Q: The target is a DUF982 domain-containing protein from the Rhizobium/Agrobacterium group.

Target sequence: MKRDTLRLFPAVTLVMEGAGEYRRIDSVQSATKTLLEHWPIEDGEEYLSAIKVCLDAMMGTVHPSAAREALIKAAAEAGVSVMQ

Starting nanobody, numbered sequentially: QVQLVESGGGLVQPGGSLRLSCAASGFTSEKYEIHLLGWFRQAPGQGLEAVAAIYLKIGFPYYADSVKGRFTISRDNSKNTLYLQMNSLRAEDTAVYYCAAFAFSKGDSPDMKDYWGQGTLVTVSS

Co-folded model of the target and the binder:
């Protein structure tokens, strides 16, 4: 088992399931988990790209900021509001 | 104890085929849930590259552009085995191939565990 290390980025807040449902995302791992567990669509182009970018960021082949940007694009695709 | 064991690597000529297998065991956990199973590879002097993955919630496989149409990922839930069928192999497919599983905490924590096999060498050469 490798050491668990969060890969942090400047937080974004997603508005999930209405105005009162906020989810603060500040790491590659939390972004990945949100995309896999709580996402409102399953077949969006940006959604699938974001999962790939997050996987690459966990492997260290791209910077965590790339995962943040991909998450924001996936949110826009899914109609999920983003507060920065 | 999660264990992943790869097999099926070897030497093959360009244009040939290989089938990699990954036998998985020990996936019992009250605290973690597996979300992603995949194949990764590392060529000499290169970084680790994701080749193909299955996102268990989605059920639709992902493939790297370099392998689309040539490689097929699949799994047999009854045998707890992940496969990678590799066709039309090229010299640039030469790498050590790893099976991996990614598990996330069941609560709100972003805690994640990754599990890796030991790797199996695939050499594509004349």

A: All structures and binding effects discussed here are computed, not measured.

Q: What happens with the binder mutations L36→I and K113→Y? Neither original residue keeps a steady contact with the target.

A: Together they are predicted to be strongly beneficial, and both carry forward. Binder I36 packs against target L36, and Y113 against target M1. Binder L48 also gains target M59, and F60 gains target L48. Broader hydrophobic packing probably helps, though neither mutation can be credited alone.

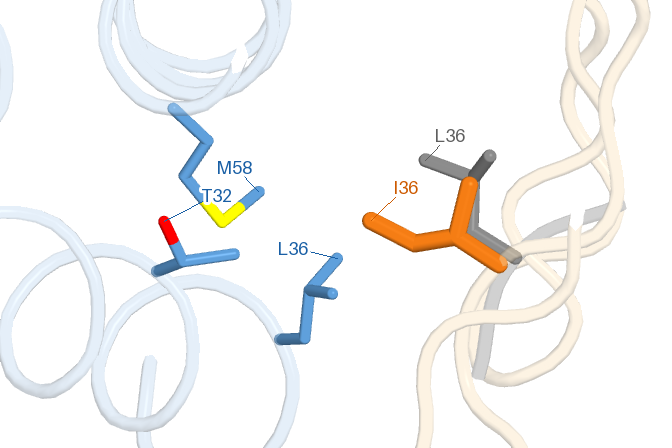
L36→I near target T32, L36 and M58, with the old side chain gray, the new one orange and target residues blue. The close-ups each come from a single predicted structure, whose polar contacts are dashed; only those that persist from model to model count as bonds in the text.

Q: What about G107→T with M112→L? G107 has a backbone hydrogen bond to target K33, and M112 rests on target Q29 and M58.

A: The pair is predicted to be neutral and is not kept. T107 preserves the bond, while L112 retains Q29 and trades M58 for packing and a backbone bond with target R3, perhaps an even exchange.

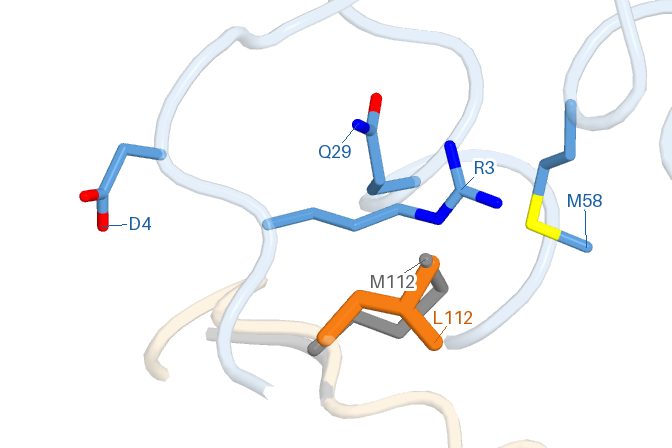
M112→L near target R3, Q29 and M58.

Q: And F104→R with D111→T? F104 lies against target Q29, T32 and K33, while D111 grazes Q29.

A: This is predicted to destabilize the complex greatly. No reliable binding arrangement emerges, so the new contacts are unknown. Replacing an aromatic ring with a positive charge beside K33 may contribute.

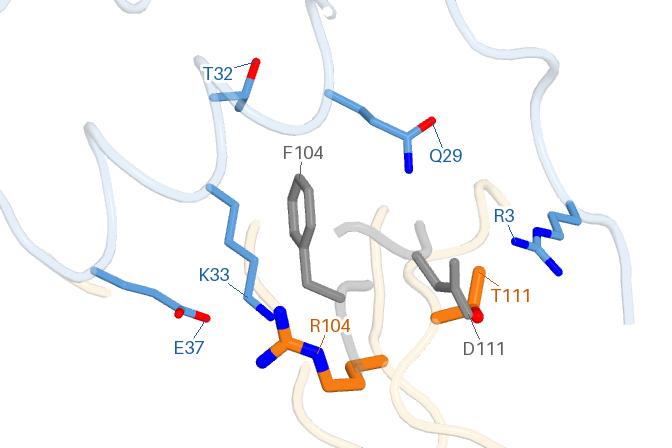
F104→R and D111→T, laid onto the earlier pose, near target Q29, T32 and K33.

Q: Suppose F104→S comes with F102→A, where F102 touches target M59?

A: The predicted effect is deleterious. S104 has no lasting contact, and A102 only brushes target L55, M58 and M59. The binder shifts, gaining a salt bridge from D114 to target R7 but losing H35's hydrogen bond to target E37. Small side chains probably cannot replace the rings' packing.

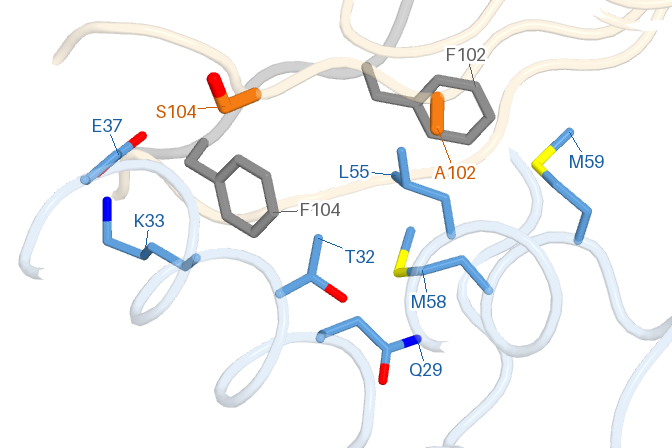
F104→S and F102→A near target Q29, K33, L55 and M59.

Q: How do Y62→K and Y113→E fare? Y62 contacts target K52 and L55, and Y113 contacts target M1.

A: They are predicted to destabilize the complex. K62 hardly reaches target L48, which binder F60 no longer packs against, and E113 meets target K2. Lost aromatic packing may outweigh new contacts from binder P110 and M112.

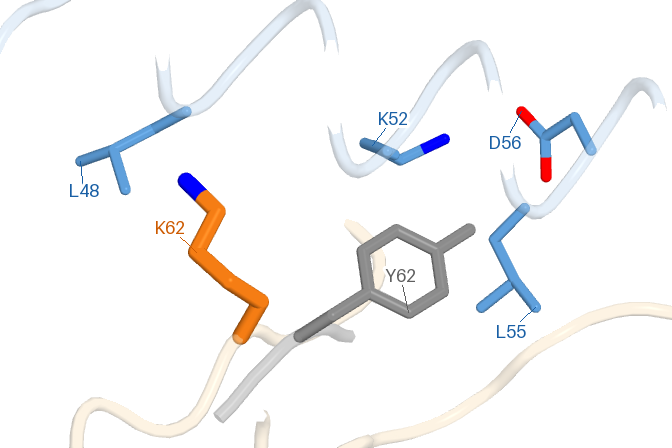
Y62→K near target L48, K52 and L55.

Q: Binder Y55 sits against target L36 and I51. What does Y55→F do?

A: It is predicted to stabilize the complex and joins the best design so far. F55 keeps both contacts, while D111 gains a salt bridge to target K2 and M112 a backbone bond to target R3. This nonpolar patch plausibly prefers a ring without a hydroxyl, which is costly to bury.

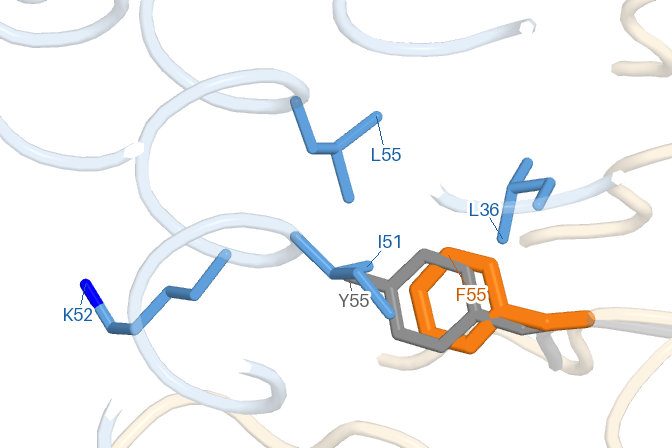
Y55→F near target L36, I51 and L55.

Q: What of F104→I with D114→L? F104 covers target Q29, T32 and K33. D114 has a salt bridge to target R3 and a backbone bond to target M1.

A: The prediction is strongly deleterious. I104 reaches only K33, and L114 makes a backbone bond to target K2. The salt bridges to K2 and R3 disappear, so reduced packing and lost charge pairing may both matter.

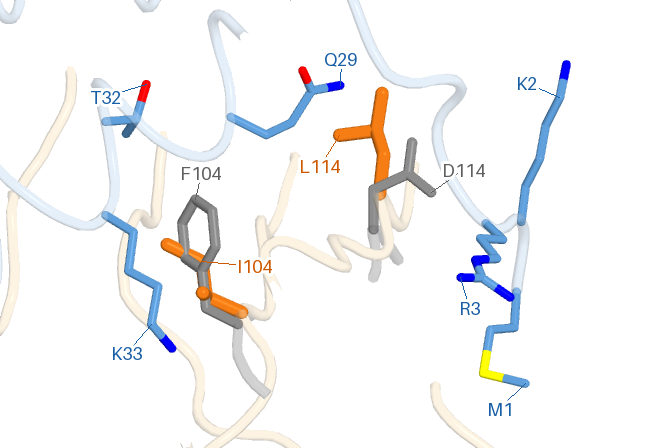
F104→I and D114→L near target K2, R3, Q29 and K33.

Q: And K106→F with M112→Q? K106 skims target K33, while M112 packs against target R3, Q29 and M58.

A: This round is predicted to be neutral, and neither mutation is kept. F106 still only skims K33. Q112 keeps R3, Q29 and the backbone bond but loses M58, and binder W116 loses target M59. Methionine seems dispensable at 112.

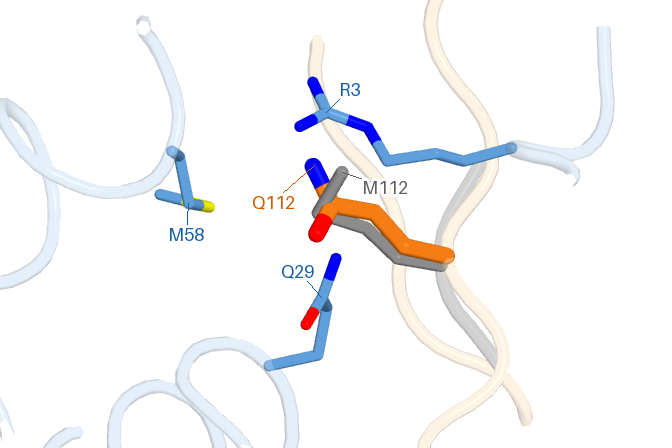
M112→Q near target R3, Q29 and M58.

Q: What if I36→L accompanies D114→E? Binder I36 touches target L36, and D114 bonds with target M1 and R3.

A: That is predicted to be deleterious. Binder L36 packs against target L55 instead, and E114 loses both bonds, scarcely touching R3. Both mutations preserve chemical character, suggesting that shape or length matters at one or both sites.

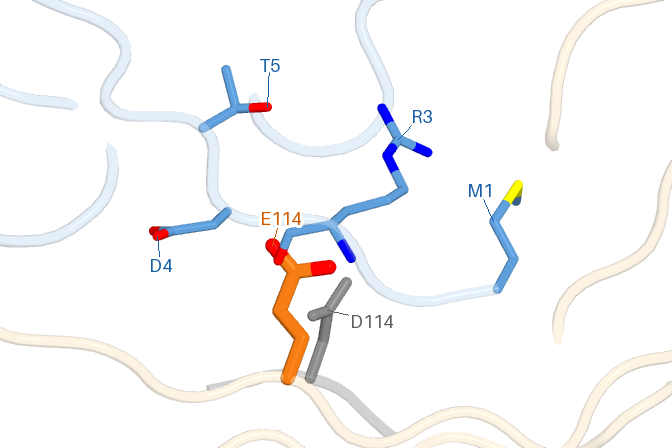
D114→E near target M1 and R3.

Q: How about F104→D with D114→L, replacing the ring on target Q29, T32 and K33 and the partner of target M1 and R3?

A: A large destabilization is predicted. D104 forms a salt bridge with K33 but sits near negatively charged target E37, and L114 meets target M59. The binder shifts, and S105 and G107 lose their backbone bonds to K33. The new bridge apparently cannot compensate.

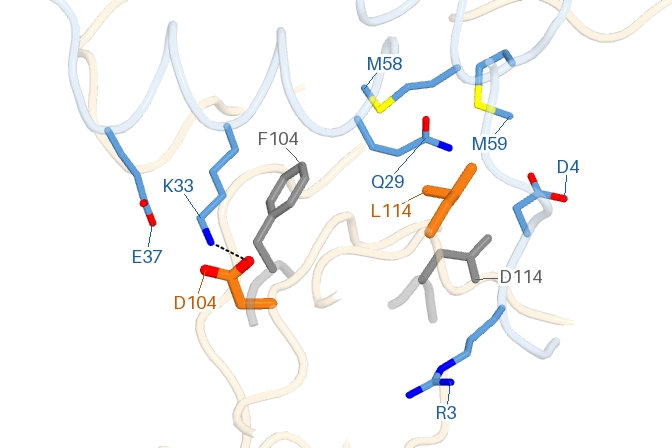
D114→L and F104→D near target R3, K33, E37 and M59.

Q: Binder I34 and P61 make no steady target contact. What follows from I34→V and P61→L?

A: They are predicted to be beneficial, and both carry forward. Neither new residue holds a target contact, so the effect is presumably indirect, and its cause is unclear. Target L55 now meets binder F55 and F102 instead of A50 and Y62, and binder I58 gains target E42.

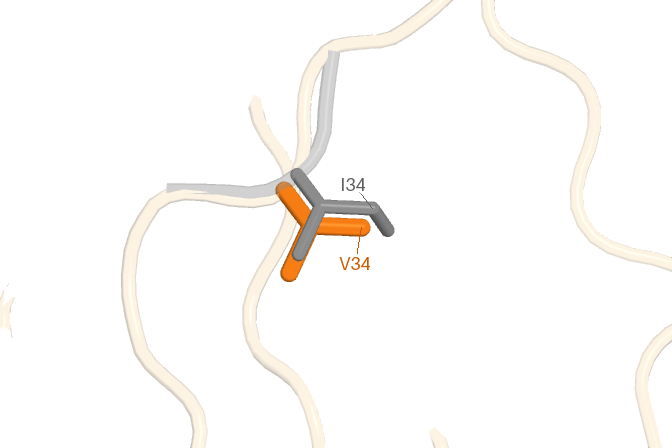
I34→V, with no target residue close enough to draw.

Q: Binder I58 lies against target E42 and Y47. What does I58→R do?

A: It is predicted to destabilize the complex. R58 hydrogen bonds to target Y47 and the backbones of target L35, L36, W39 and I41, but binder F55 and F102 give up target L55 as A50 and Y62 regain it. The bonds may not repay that rearrangement and the cost of stripping water from arginine.

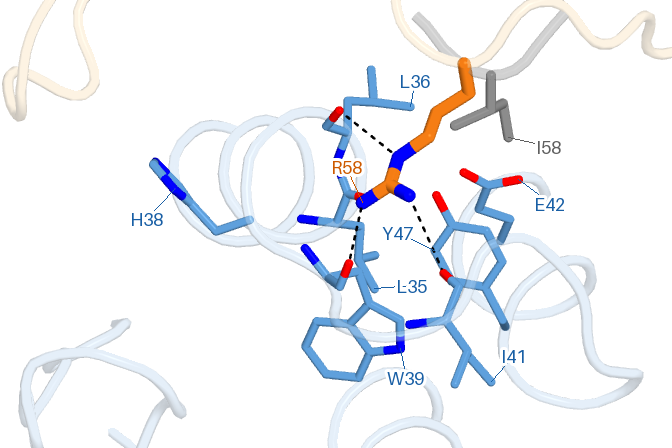
I58→R near target L36, W39, E42 and Y47.

Q: And P110→T, where the proline touches target S30?

A: The predicted effect is neutral, so proline stays. T110 also touches S30, suggesting that either small side chain serves.

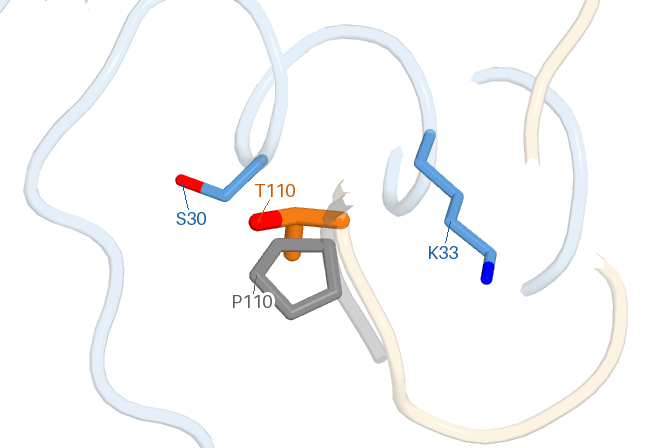
P110→T near target S30 and K33.

Q: Binder I36 now packs against target L36 and L55. What about I36→H?

A: It is predicted to be strongly deleterious. H36 only grazes those leucines and target M58, and binder F102 loses L55. A polar ring probably suits this hydrophobic patch poorly.

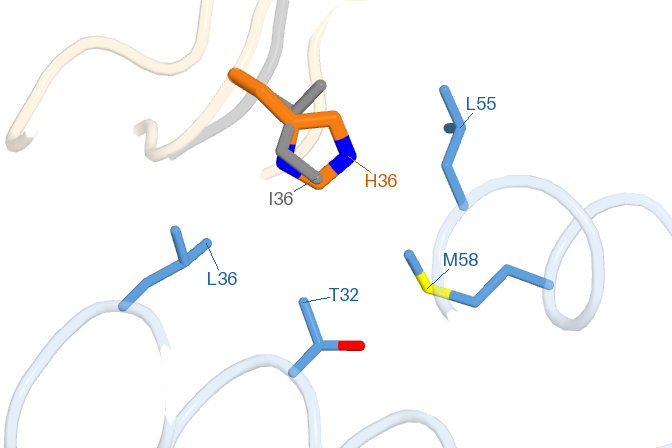
I36→H near target L36, L55 and M58.

Q: What about I36→W at those same leucines, together with S105→E? S105 has a backbone bond to target K33.

A: The pair is predicted to destabilize the complex greatly. W36 contacts both leucines, but binder F55 loses target L55, and E105 trades its bond for a salt bridge to target K2. Crowding by tryptophan, the lost bond or both could be responsible.

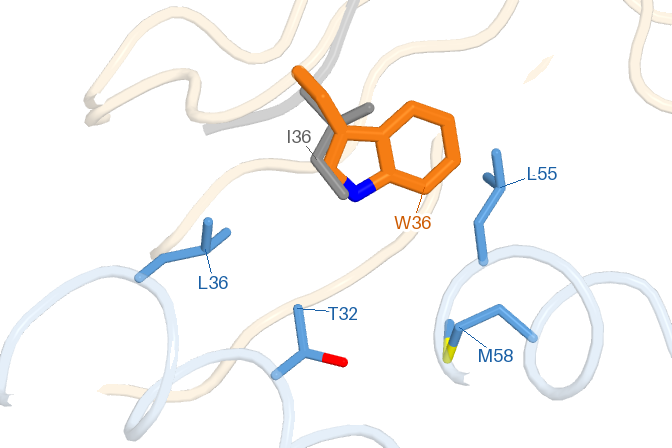
I36→W near target L36, L55 and M58.

Q: And I36→R alone, again replacing the isoleucine on target L36 and L55?

A: A strongly deleterious effect is predicted. R36 keeps only L55, and binder F40, F55 and M112 lose target L55, L36 and Q29, respectively. A long, charged side chain likely disrupts the surrounding packing.

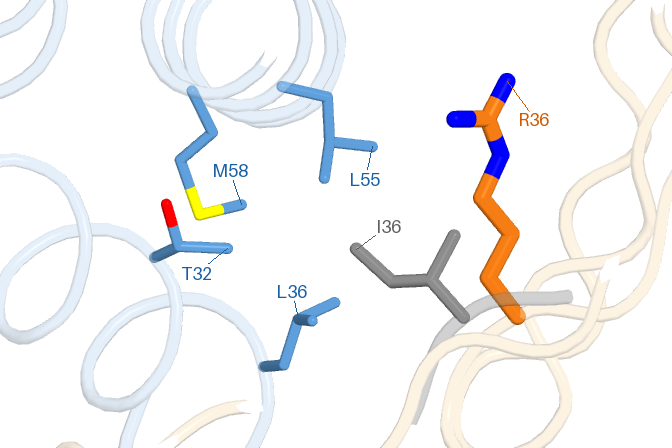
I36→R near target L36, L55 and M58.

Q: How do H35→N and F102→W fare? H35 touches target L36 and E37, hydrogen bonding to the latter, and F102 rests on target L55 and M58.

A: They are predicted to be neutral and are not kept. N35 retains the hydrogen bond but loses the packing, while W102 adds target M59. Gains and losses may cancel.

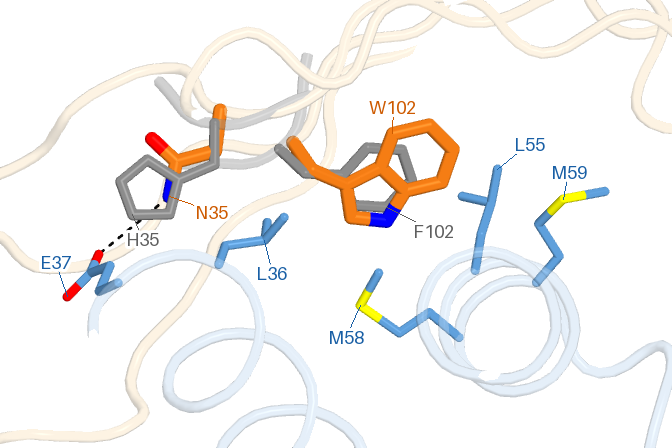
F102→W and H35→N near target E37, L55, M58 and M59.

Q: Which design is best overall?

A: The one carrying I34→V, L36→I, Y55→F, P61→L and K113→Y, which together are predicted to stabilize the complex greatly relative to the start.

Its sequence: QVQLVESGGGLVQPGGSLRLSCAASGFTSEKYEVHILGWFRQAPGQGLEAVAAIFLKIGFLYYADSVKGRFTISRDNSKNTLYLQMNSLRAEDTAVYYCAAFAFSKGDSPDMYDYWGQGTLVTVSS

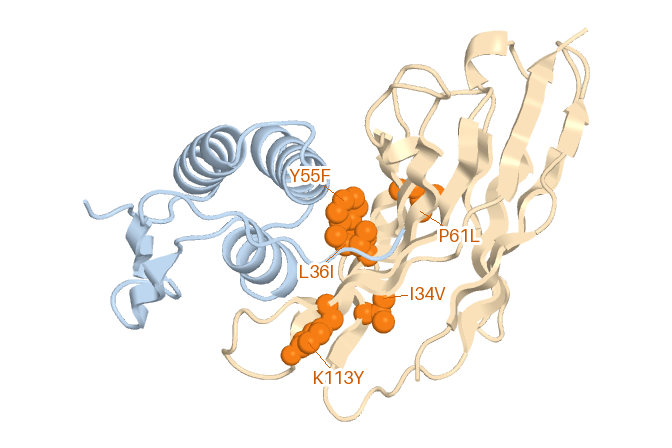
The final complex, with the target pale blue, the binder pale orange and mutated side chains as orange spheres.

Q: What does this target want from a binder?

A: The predictions favor hydrophobic cover over target L36, I51, L55, M58 and M59, with isoleucine at binder position 36, phenylalanine at 55 and an aromatic ring at 102, supported by framework F40, L48 and W116. At binder 58, they prefer isoleucine to arginine.

They also favor keeping binder F104 against target Q29, T32 and K33, Y62 against target K52, and D114 beside target R3, although these change only in paired mutations. Hydrogen bonds complete the interface, from a polar residue at binder 35 to target E37 and from the backbone around binder 105 to target K33. Binder positions 106, 110 and 112 appear more tolerant.

The predictions disfavor polar or charged residues at binder 36, and probably very bulky ones, as well as small or charged replacements for F104. Extra hydrogen bonds or salt bridges are not expected to help when they cost hydrophobic packing.